Scientist: The target is the ATP-grasp domain-containing protein from Acetobacter peroxydans: MSAKGRSEILLERFLEGTLFSLETLGDGRALHAVGGFDVALSPLPHFVELSARWNGPVGRQYRDAAVAQIRQFGIGLGACHSEFIATADGPVLVEINYRSLGDGDEFLLDRLTHGNWFSAILDLHLGHALAEVIPRCTTTSTAETIYLAADTSGYLRDAPPSFVENKEDNGAVWCWYQALRHSGEHIEITHSNKDYVGALHLIASHETQLERARRDCLDRVRFSLSPAALDAGDCRKSG

The starting nanobody, numbered sequentially along its chain, is: QVQLQESGGGLVQAGGSLRLSCAASGNTFSTDTMGWYRQAPGKEREFVAAIYYDGVARYADSVKGRFTISRDNAKNTVYLQMNSLKPEDTAVYYCASLVGWYWGQGTQVTVSS

This is the structural model for those sequences.
């Protein structure tokens, strides 16, 4: 059996499909899908995550089939984060983690569940039935995370600081920009999430509000990279 | 997708009994966990009882010993036997599928003193 041949086949399917996650809760016996993220990746060859959309169309389409695969693999206690590739033949499980998602999205999910994500996980570990816990973890809002990544090595310029805002009176739009790097820092490209400059998290009641918030907030989080450090003498020379 | 239909609600005097039924269609009922929830006017929906695919049951403290949840996989039906009913049990009772979080339309239970 050739491990190299299997790795090549999996890579080809990865390249042809859309990545999505499911976020599930279990009490060791029953399983509930809270939702999941549709993930957009950078182009070949590196596949760095660029954005994650809560309850996007790909995850919704394949939810039942993906849940069935998680059940067959095993129902855990507490949170489970699973990653799938959506293919023409259905979802293909790539990774399953019997833990909450990370990289800041756990805080987005906690806000989406009205502050109940972490407490629900705790209660499941304390022996509460899944049916008792689920009502606190339903979500109705739209949401996404957009990762801002450096695409070249260099010195970071004009990186915005972190901010949190509530917009719009009736439709409550929440924006959280998390600065991961500061102006003046040198970034050495690794083609991984270590290249992130910041993460923009958005919650809105409706899709159209989310789209407007995305455009407005992206205009505020622009940055650039320069090959030379910001020294007074160096800045006065051409390029 | 799962379609759920509750029945068996009505008006009953305190101390009386009712049996609610929930017919499920479409999905994989025999592998799903089913639950009953209730919502009184002006209150949040609350957990009442759940039954796992293998027949193991869990109950809210407020109904333990008085209510019994059961399932008949051949008929794709879940039951809630409610005994020793109290006025505080008055609510709309909902059947739910836990996997996909699908709901029925609900059935009214009213317990008079």
């Amino acid at each position: 059996m050739s491990a190299k041949g299997r790795s090549e086949i999996l890579l080809e399917r990865f390249l042809e499909g859309t990545l999505f996650s499911l976020e599930t809760l279990g009490d060791g016996r029953a399983l509930h899908a809270v939702g999941g993220f549709d993930v957009a990746l950078s182009p070949l060859p590196h596949f760095v995550e660029l954005s994650a959309r809560w309850n996007g169309p790909v995850g919704r389409q394949y939810r039942d089939a993906a849940v069935a695969q998680i059940r067959q693999f095993g129902i855990g206690l507490g949170a489970c984060h699973s990653e799938f590739i959506a293919t023409a033949d259905g979802p293909v499980l790539v990774e399953i983690n019997y833990r909450s998602l990370g990289d800041g999205d756990e805080f987005l999910l906690d806000r989406l569940t009205h502050g109940n994500w972490f407490s629900a996980i705790l209660d499941l570990h304390l022996g509460h039935a899944l049916a008792e816990v689920i009502p606190r973890c339903t979500t109705t809002s739209t949401a996404e995370t957009i990762y801002l990544a450096a695409d070249t090595s260099g010195y970071l310029r004009d990186a915005p600081p972190s901010f949190v805002e509530n917009k719009e009176d009736n439709g409550a739009v929440w924006c959280w920009y998390q600065a991961l790097r500061h102006s003046g820092e040198h970034i050495e490209i690794t083609h991984s999430n270590k290249d992130y400059v910041g993460a923009l998290h958005l919650i809105a009641s409706h899709e159209t509000q989310l789209e407007r918030a995305r455009r407005d907030c992206l205009d505020r989080v622009r940055f650039s990279l320069s090959p030379a450090a910001l020294d007074a003498g160096d800045c006065r020379k051409s390029g | 997708q799962v379609q759920l239909q509750e029945s068996g609600g009505g008006l009953v005097q305190a101390g009386g009994s009712l049996r609610l039924s929930c017919a499920a269609s479409g999905n994989t009922f025999s592998t799903d966990t089913m639950g009953w929830y209730r919502q009184a006017p002006g209150k949040e929906r609350e957990f009442v009882a759940a039954i796992y695919y293998d027949g193991v049951a869990r109950y809210a403290d407020s109904v333990k010993g008085r209510f019994t949840i059961s399932r008949d996989n051949a008929k794709n039906t879940v039951y809630l036997q409610m005994n020793s009913l109290k006025p505080e049990d008055t609510a709309v009772y909902y059947c739910a599928s836990l996997v996909g979080w699908y709901w029925g339309q609900g059935t009214q239970v009213t317990v008079s003193s």

Colleague: Every structure here, and every gain, loss or tie in binding, is computed rather than measured.

Scientist: Take L98H with W101H, in the binder's CDR3. L98 makes a backbone hydrogen bond to target H32 and touches A131 and I134, while W101 lies against target H32, I134, P135 and T138. Does this variant hold on more tightly?

Colleague: Seemingly not; its predicted grip loosens greatly, and no reliable pose emerges. Two polar histidines may suit that largely nonpolar patch poorly, though their effects can't be separated.

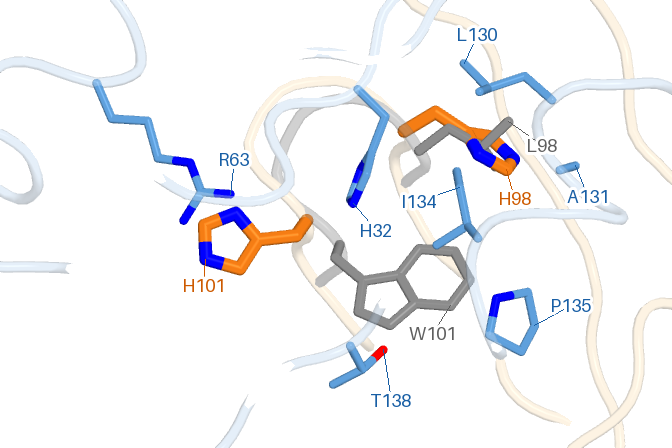
L98H and W101H near target H32, A131, I134 and P135, with old side chains gray, new ones orange and target residues blue. Each close-up shows one of several predicted models, with close polar atoms joined by dashes; some don't hold up in repeat predictions, and the text doesn't count them.

Scientist: Back on the starting design, consider T31Q in CDR1 and R58M in CDR2. T31 grazes target R71; R58 touches target A129 and hydrogen-bonds to G127's backbone. Is binding tighter?

Colleague: No, predicted binding is essentially unchanged, so neither mutation stays. Binder Q31 makes a backbone hydrogen bond to target R71, which also gains a salt bridge from binder D32. M58 keeps only the contact with target A129. Gains and losses may cancel.

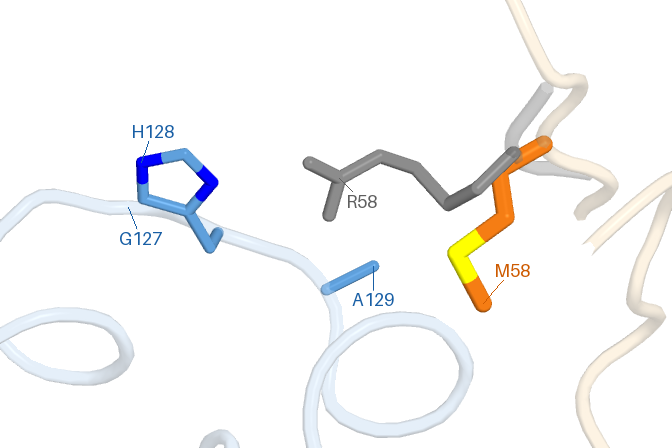
R58M beside target G127, H128 and A129.

Scientist: V99 in CDR3 only brushes target L31, H32, A33, V67 and R71. Your verdict on V99D: tighter, looser or the same?

Colleague: Tighter, by prediction, making this the best design so far. D99 forms a salt bridge with target R71, and binder L98 picks up target L130. The carboxylate probably helps by pairing with a charge that valine could not use.

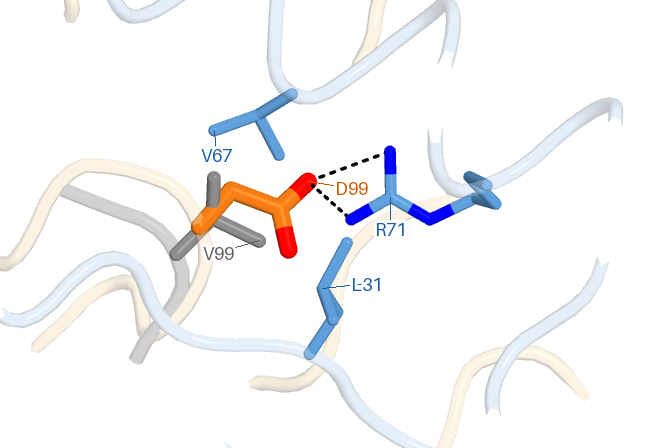
V99D beside target L31, V67 and R71.

Scientist: Add R58L and G100N. R58 still contacts target G127 and A129, and G100 in CDR3 has a backbone hydrogen bond to target R63. Which binds more strongly, this variant or the best design so far?

Colleague: The variant is predicted to be stronger, and both mutations carry forward. N100 keeps the backbone bond, rests against target R63 and adds hydrogen bonds to R63 and D64. Binder D99 also pairs backbones with target A33. L58 loses the bond to target G127 and hardly reaches A129, so asparagine looks the likelier contributor, though the pair leaves that open.

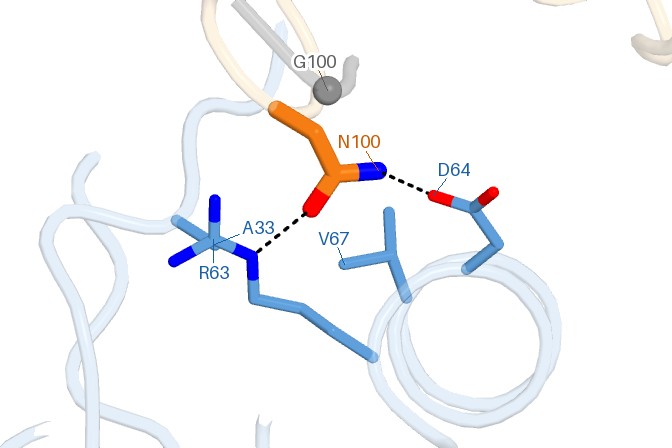
G100N among target A33, R63, D64 and V67.

Scientist: What about L98H alone? The leucine has its backbone bond to target H32 and sits against A131 and I134. Does the grip tighten?

Colleague: Seemingly not; the modelled grip loosens, so leucine stays. Histidine keeps the same contacts, so they don't explain the drop. Burying a polar ring against nonpolar side chains may be costly.

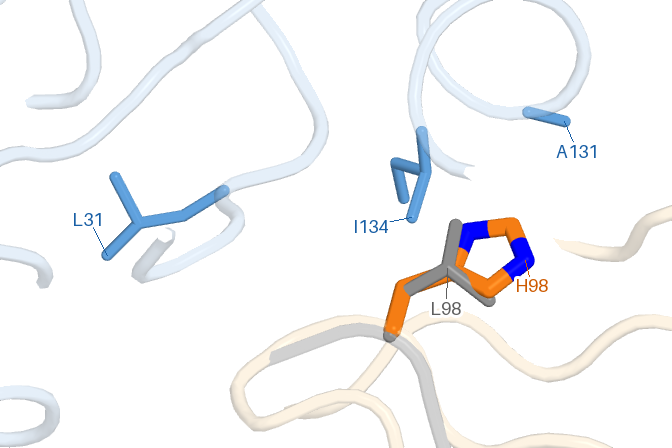
L98H near target L31, A131 and I134.

Scientist: Now L58I with N100G. Binder L58 skims target A129, while N100 hydrogen-bonds to target R63 and D64. Does this bind more tightly than the best design so far?

Colleague: No, computed binding is much weaker. I58 settles against target A129, but G100 scarcely reaches target R63. Losing the amide's hydrogen bonds and making the loop more flexible could explain it, although isoleucine may contribute.

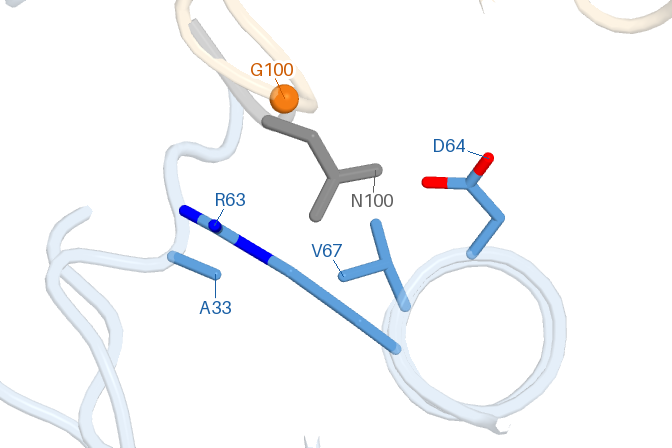
N100G among target A33, R63, D64 and V67.

Scientist: Y52 in CDR2 hydrogen-bonds to target D27 and leans on R29 and A30. What is the verdict on Y52H?

Colleague: Much looser in the prediction, with no dependable pose. The shorter histidine probably cannot both reach target D27 and cover the neighboring loop residues.

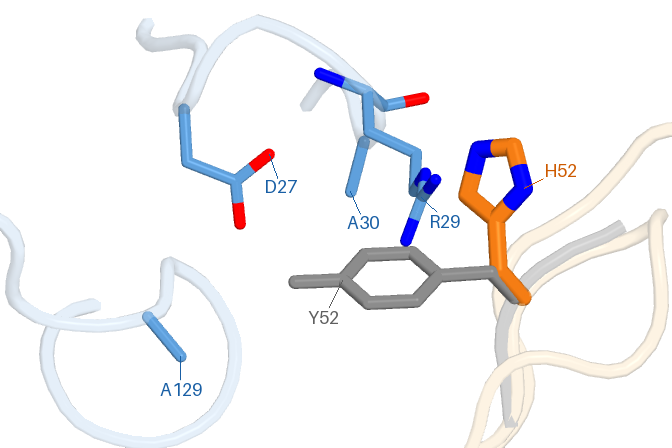
Y52H, overlaid on the earlier design's pose, near target D27, R29 and A30.

Scientist: Y52R with L98I replaces that same tyrosine and the leucine against target A131 and I134. How does it rank against the best design so far?

Colleague: The existing design is predicted to bind far more strongly, and the variant can't be placed with confidence. Arginine might be repelled by target R29, and isoleucine's branching might fit poorly, but either could be responsible.

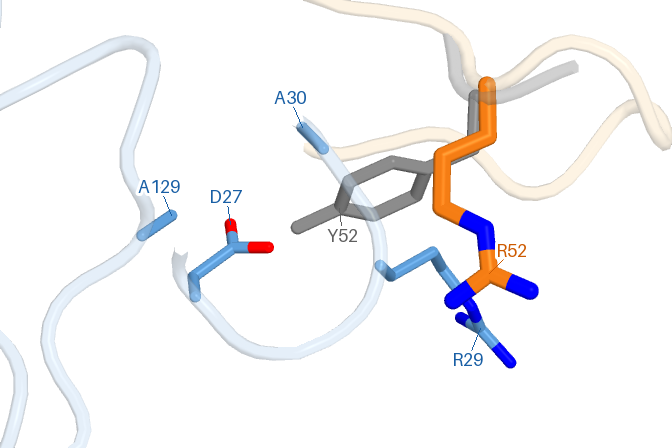
Y52R, overlaid on the earlier design's pose, near target D27, R29 and A30.

Scientist: Consider V56D with D99Q. V56 in CDR2 touches target R29. Binder D99 pairs backbones with target A33, touches V67 and forms the salt bridge with R71. Does this variant hold on more tightly?

Colleague: Seemingly yes; its predicted grip improves, and it becomes the best design so far. D56 adds a salt bridge to target R29, alongside the one from binder D54. Q99 keeps the contacts with target A33 and V67, adds a backbone bond to H32, and trades the salt bridge for hydrogen bonds to D64 and R71. An amide both donates and accepts, which plausibly suits a site between an acid and a base. Either mutation, or both, could supply the gain.

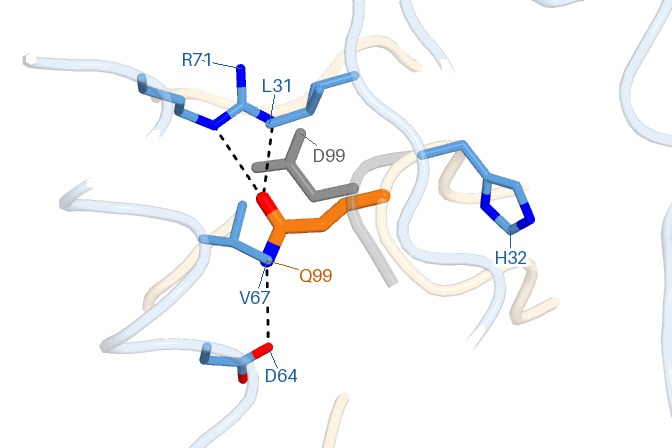
D99Q among target H32, D64, V67 and R71.

Scientist: On that design, take Y52Q and D54K in CDR2. Y52 contacts target D27, R29 and A30, and D54 has its salt bridge to target R29. Is binding tighter?

Colleague: No, it is expected to be far weaker, and no trustworthy pose appears. Glutamine removes the aromatic ring while lysine puts a positive charge near target R29; both could hurt.

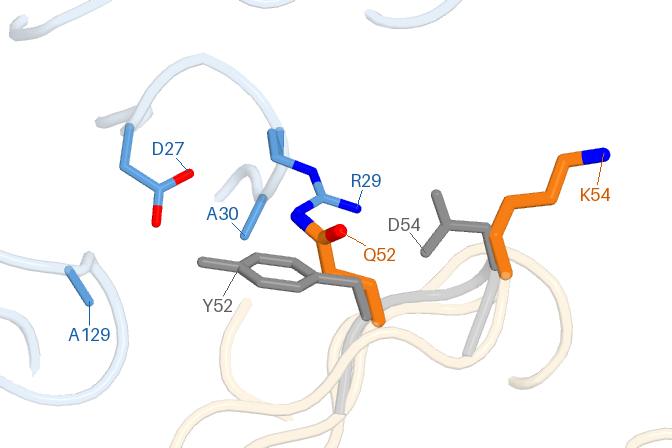
Y52Q and D54K, overlaid on the earlier design's pose, near target D27, R29 and A30.

Scientist: Binder Q99 bonds to target H32, A33, D64 and R71 and touches V67, while N100 bonds to target D64. Is Q99W with N100P tighter, looser or the same?

Colleague: Looser, as modelled. W99 lies against target H32, A33, R63 and V67 without those hydrogen bonds, and P100 makes no lasting contact. Added bulk apparently doesn't repay the lost polar network.

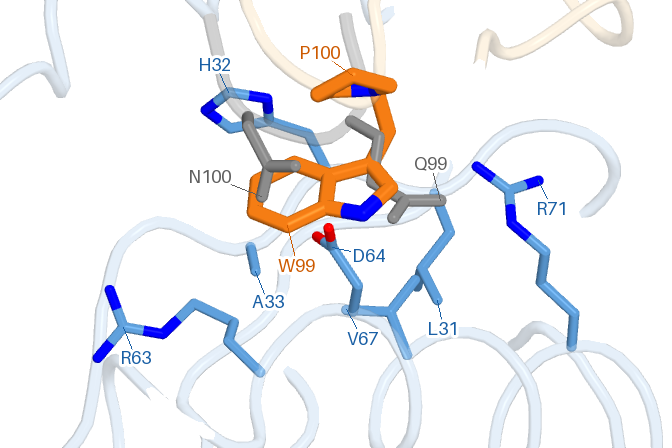
Q99W and N100P among target H32, A33, R63, D64, V67 and R71.

Scientist: D54L with L98Y changes the binder's acid facing target R29 and its leucine on target A131 and I134. Which is stronger, this or the best design so far?

Colleague: The best design so far, by a wide predicted margin. The variant has no convincing pose. Leucine cannot form the salt bridge, and tyrosine may be too bulky at 98, but their shares are unknown.

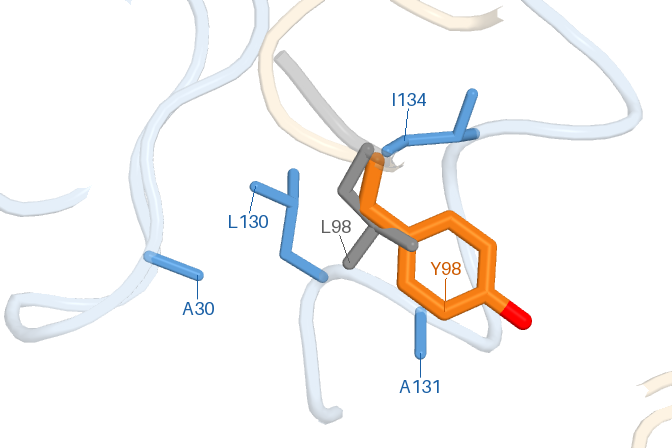
L98Y, overlaid on the earlier design's pose, near target A30, L130, A131 and I134.

Scientist: Pair L98Y, at that same site, with T33K instead. T33 in CDR1 rests on target A30. Does this variant grip more tightly?

Colleague: Seemingly not; the computed grip is far looser, and the binder sits differently. K33 forms a salt bridge with target D110, touches F107 and bonds to G115's backbone, while Y98 meets target F118. The larger side chains may not fit the original site, and new contacts elsewhere need not compensate.

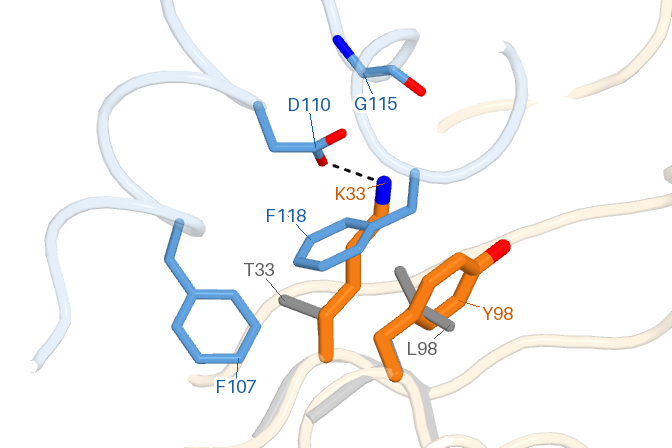
L98Y and T33K near target F107, D110, G115 and F118, with the old binder overlaid on the new pose.

Scientist: Y52F removes the hydroxyl from the tyrosine bonded to target D27, and Q99N shortens the amide reaching target D64 and R71. Together, do they bind more tightly?

Colleague: No, predicted binding is much weaker. F52 retains only target R29. N99 keeps target A33 and V67 but loses the bonds to H32, D64 and R71. Both hydroxyl and reach may matter, though this variant isolates neither.

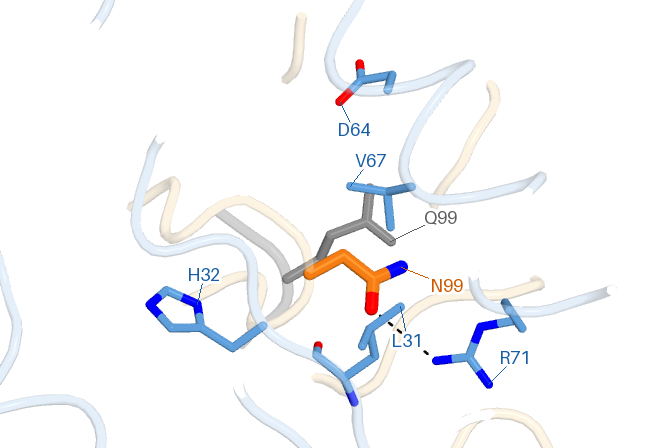
Q99N among target H32, D64, V67 and R71.

Scientist: And your verdict on Q99L alone, replacing the glutamine between target D64 and R71?

Colleague: Looser, by prediction. L99 keeps the backbone bonds to target H32 and A33 and nestles against L31 and V67, but cannot hydrogen-bond to D64 or R71. That suggests glutamine's polar tip is worth more here than extra nonpolar contact.

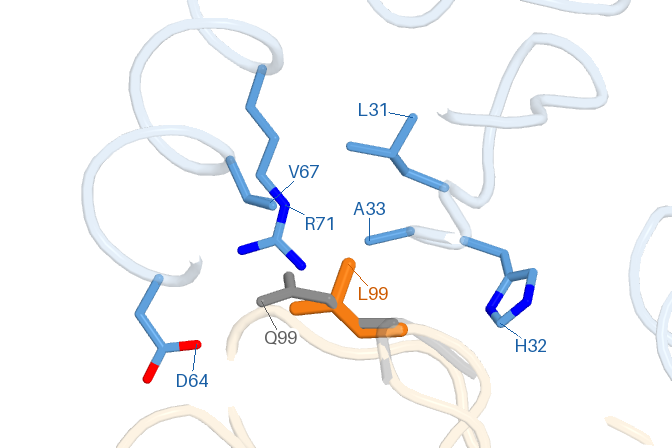
Q99L among target L31, H32, A33, D64, V67 and R71.

Scientist: Which design comes out best overall?

Colleague: The one carrying V56D, R58L, V99Q and G100N. It is predicted to bind far better than the start, with a confidently modelled interface: QVQLQESGGGLVQAGGSLRLSCAASGNTFSTDTMGWYRQAPGKEREFVAAIYYDGDALYADSVKGRFTISRDNAKNTVYLQMNSLKPEDTAVYYCASLQNWYWGQGTQVTVSS

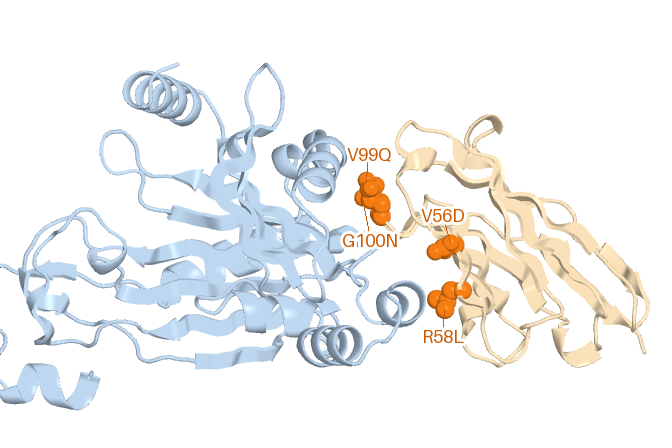
The final complex, with the target pale blue, the binder pale orange and side chains that differ from the start as orange spheres.

Scientist: So what does this target want from a binder?

Colleague: At the target loop holding D27, R29 and A30, the predictions favor a binder with tyrosine at 52 to hydrogen-bond and pack, and aspartates at 54 and 56 to pair with the arginine. At the target helix holding D64 and R71, they favor glutamine at 99 and asparagine at 100, with CDR3's backbone bonding to target H32 and A33. The largely nonpolar target patch around A131, I134 and P135 appears to suit binder L98 and W101, supported by framework Y37 and F47.

They disfavor replacing binder Y52, putting histidine at 98, or trading the amide at 99 for a hydrophobic group. Paired mutations also caution, less directly, against lysine at 33, losing the acid at 54, tyrosine at 98, and glycine or proline at 100.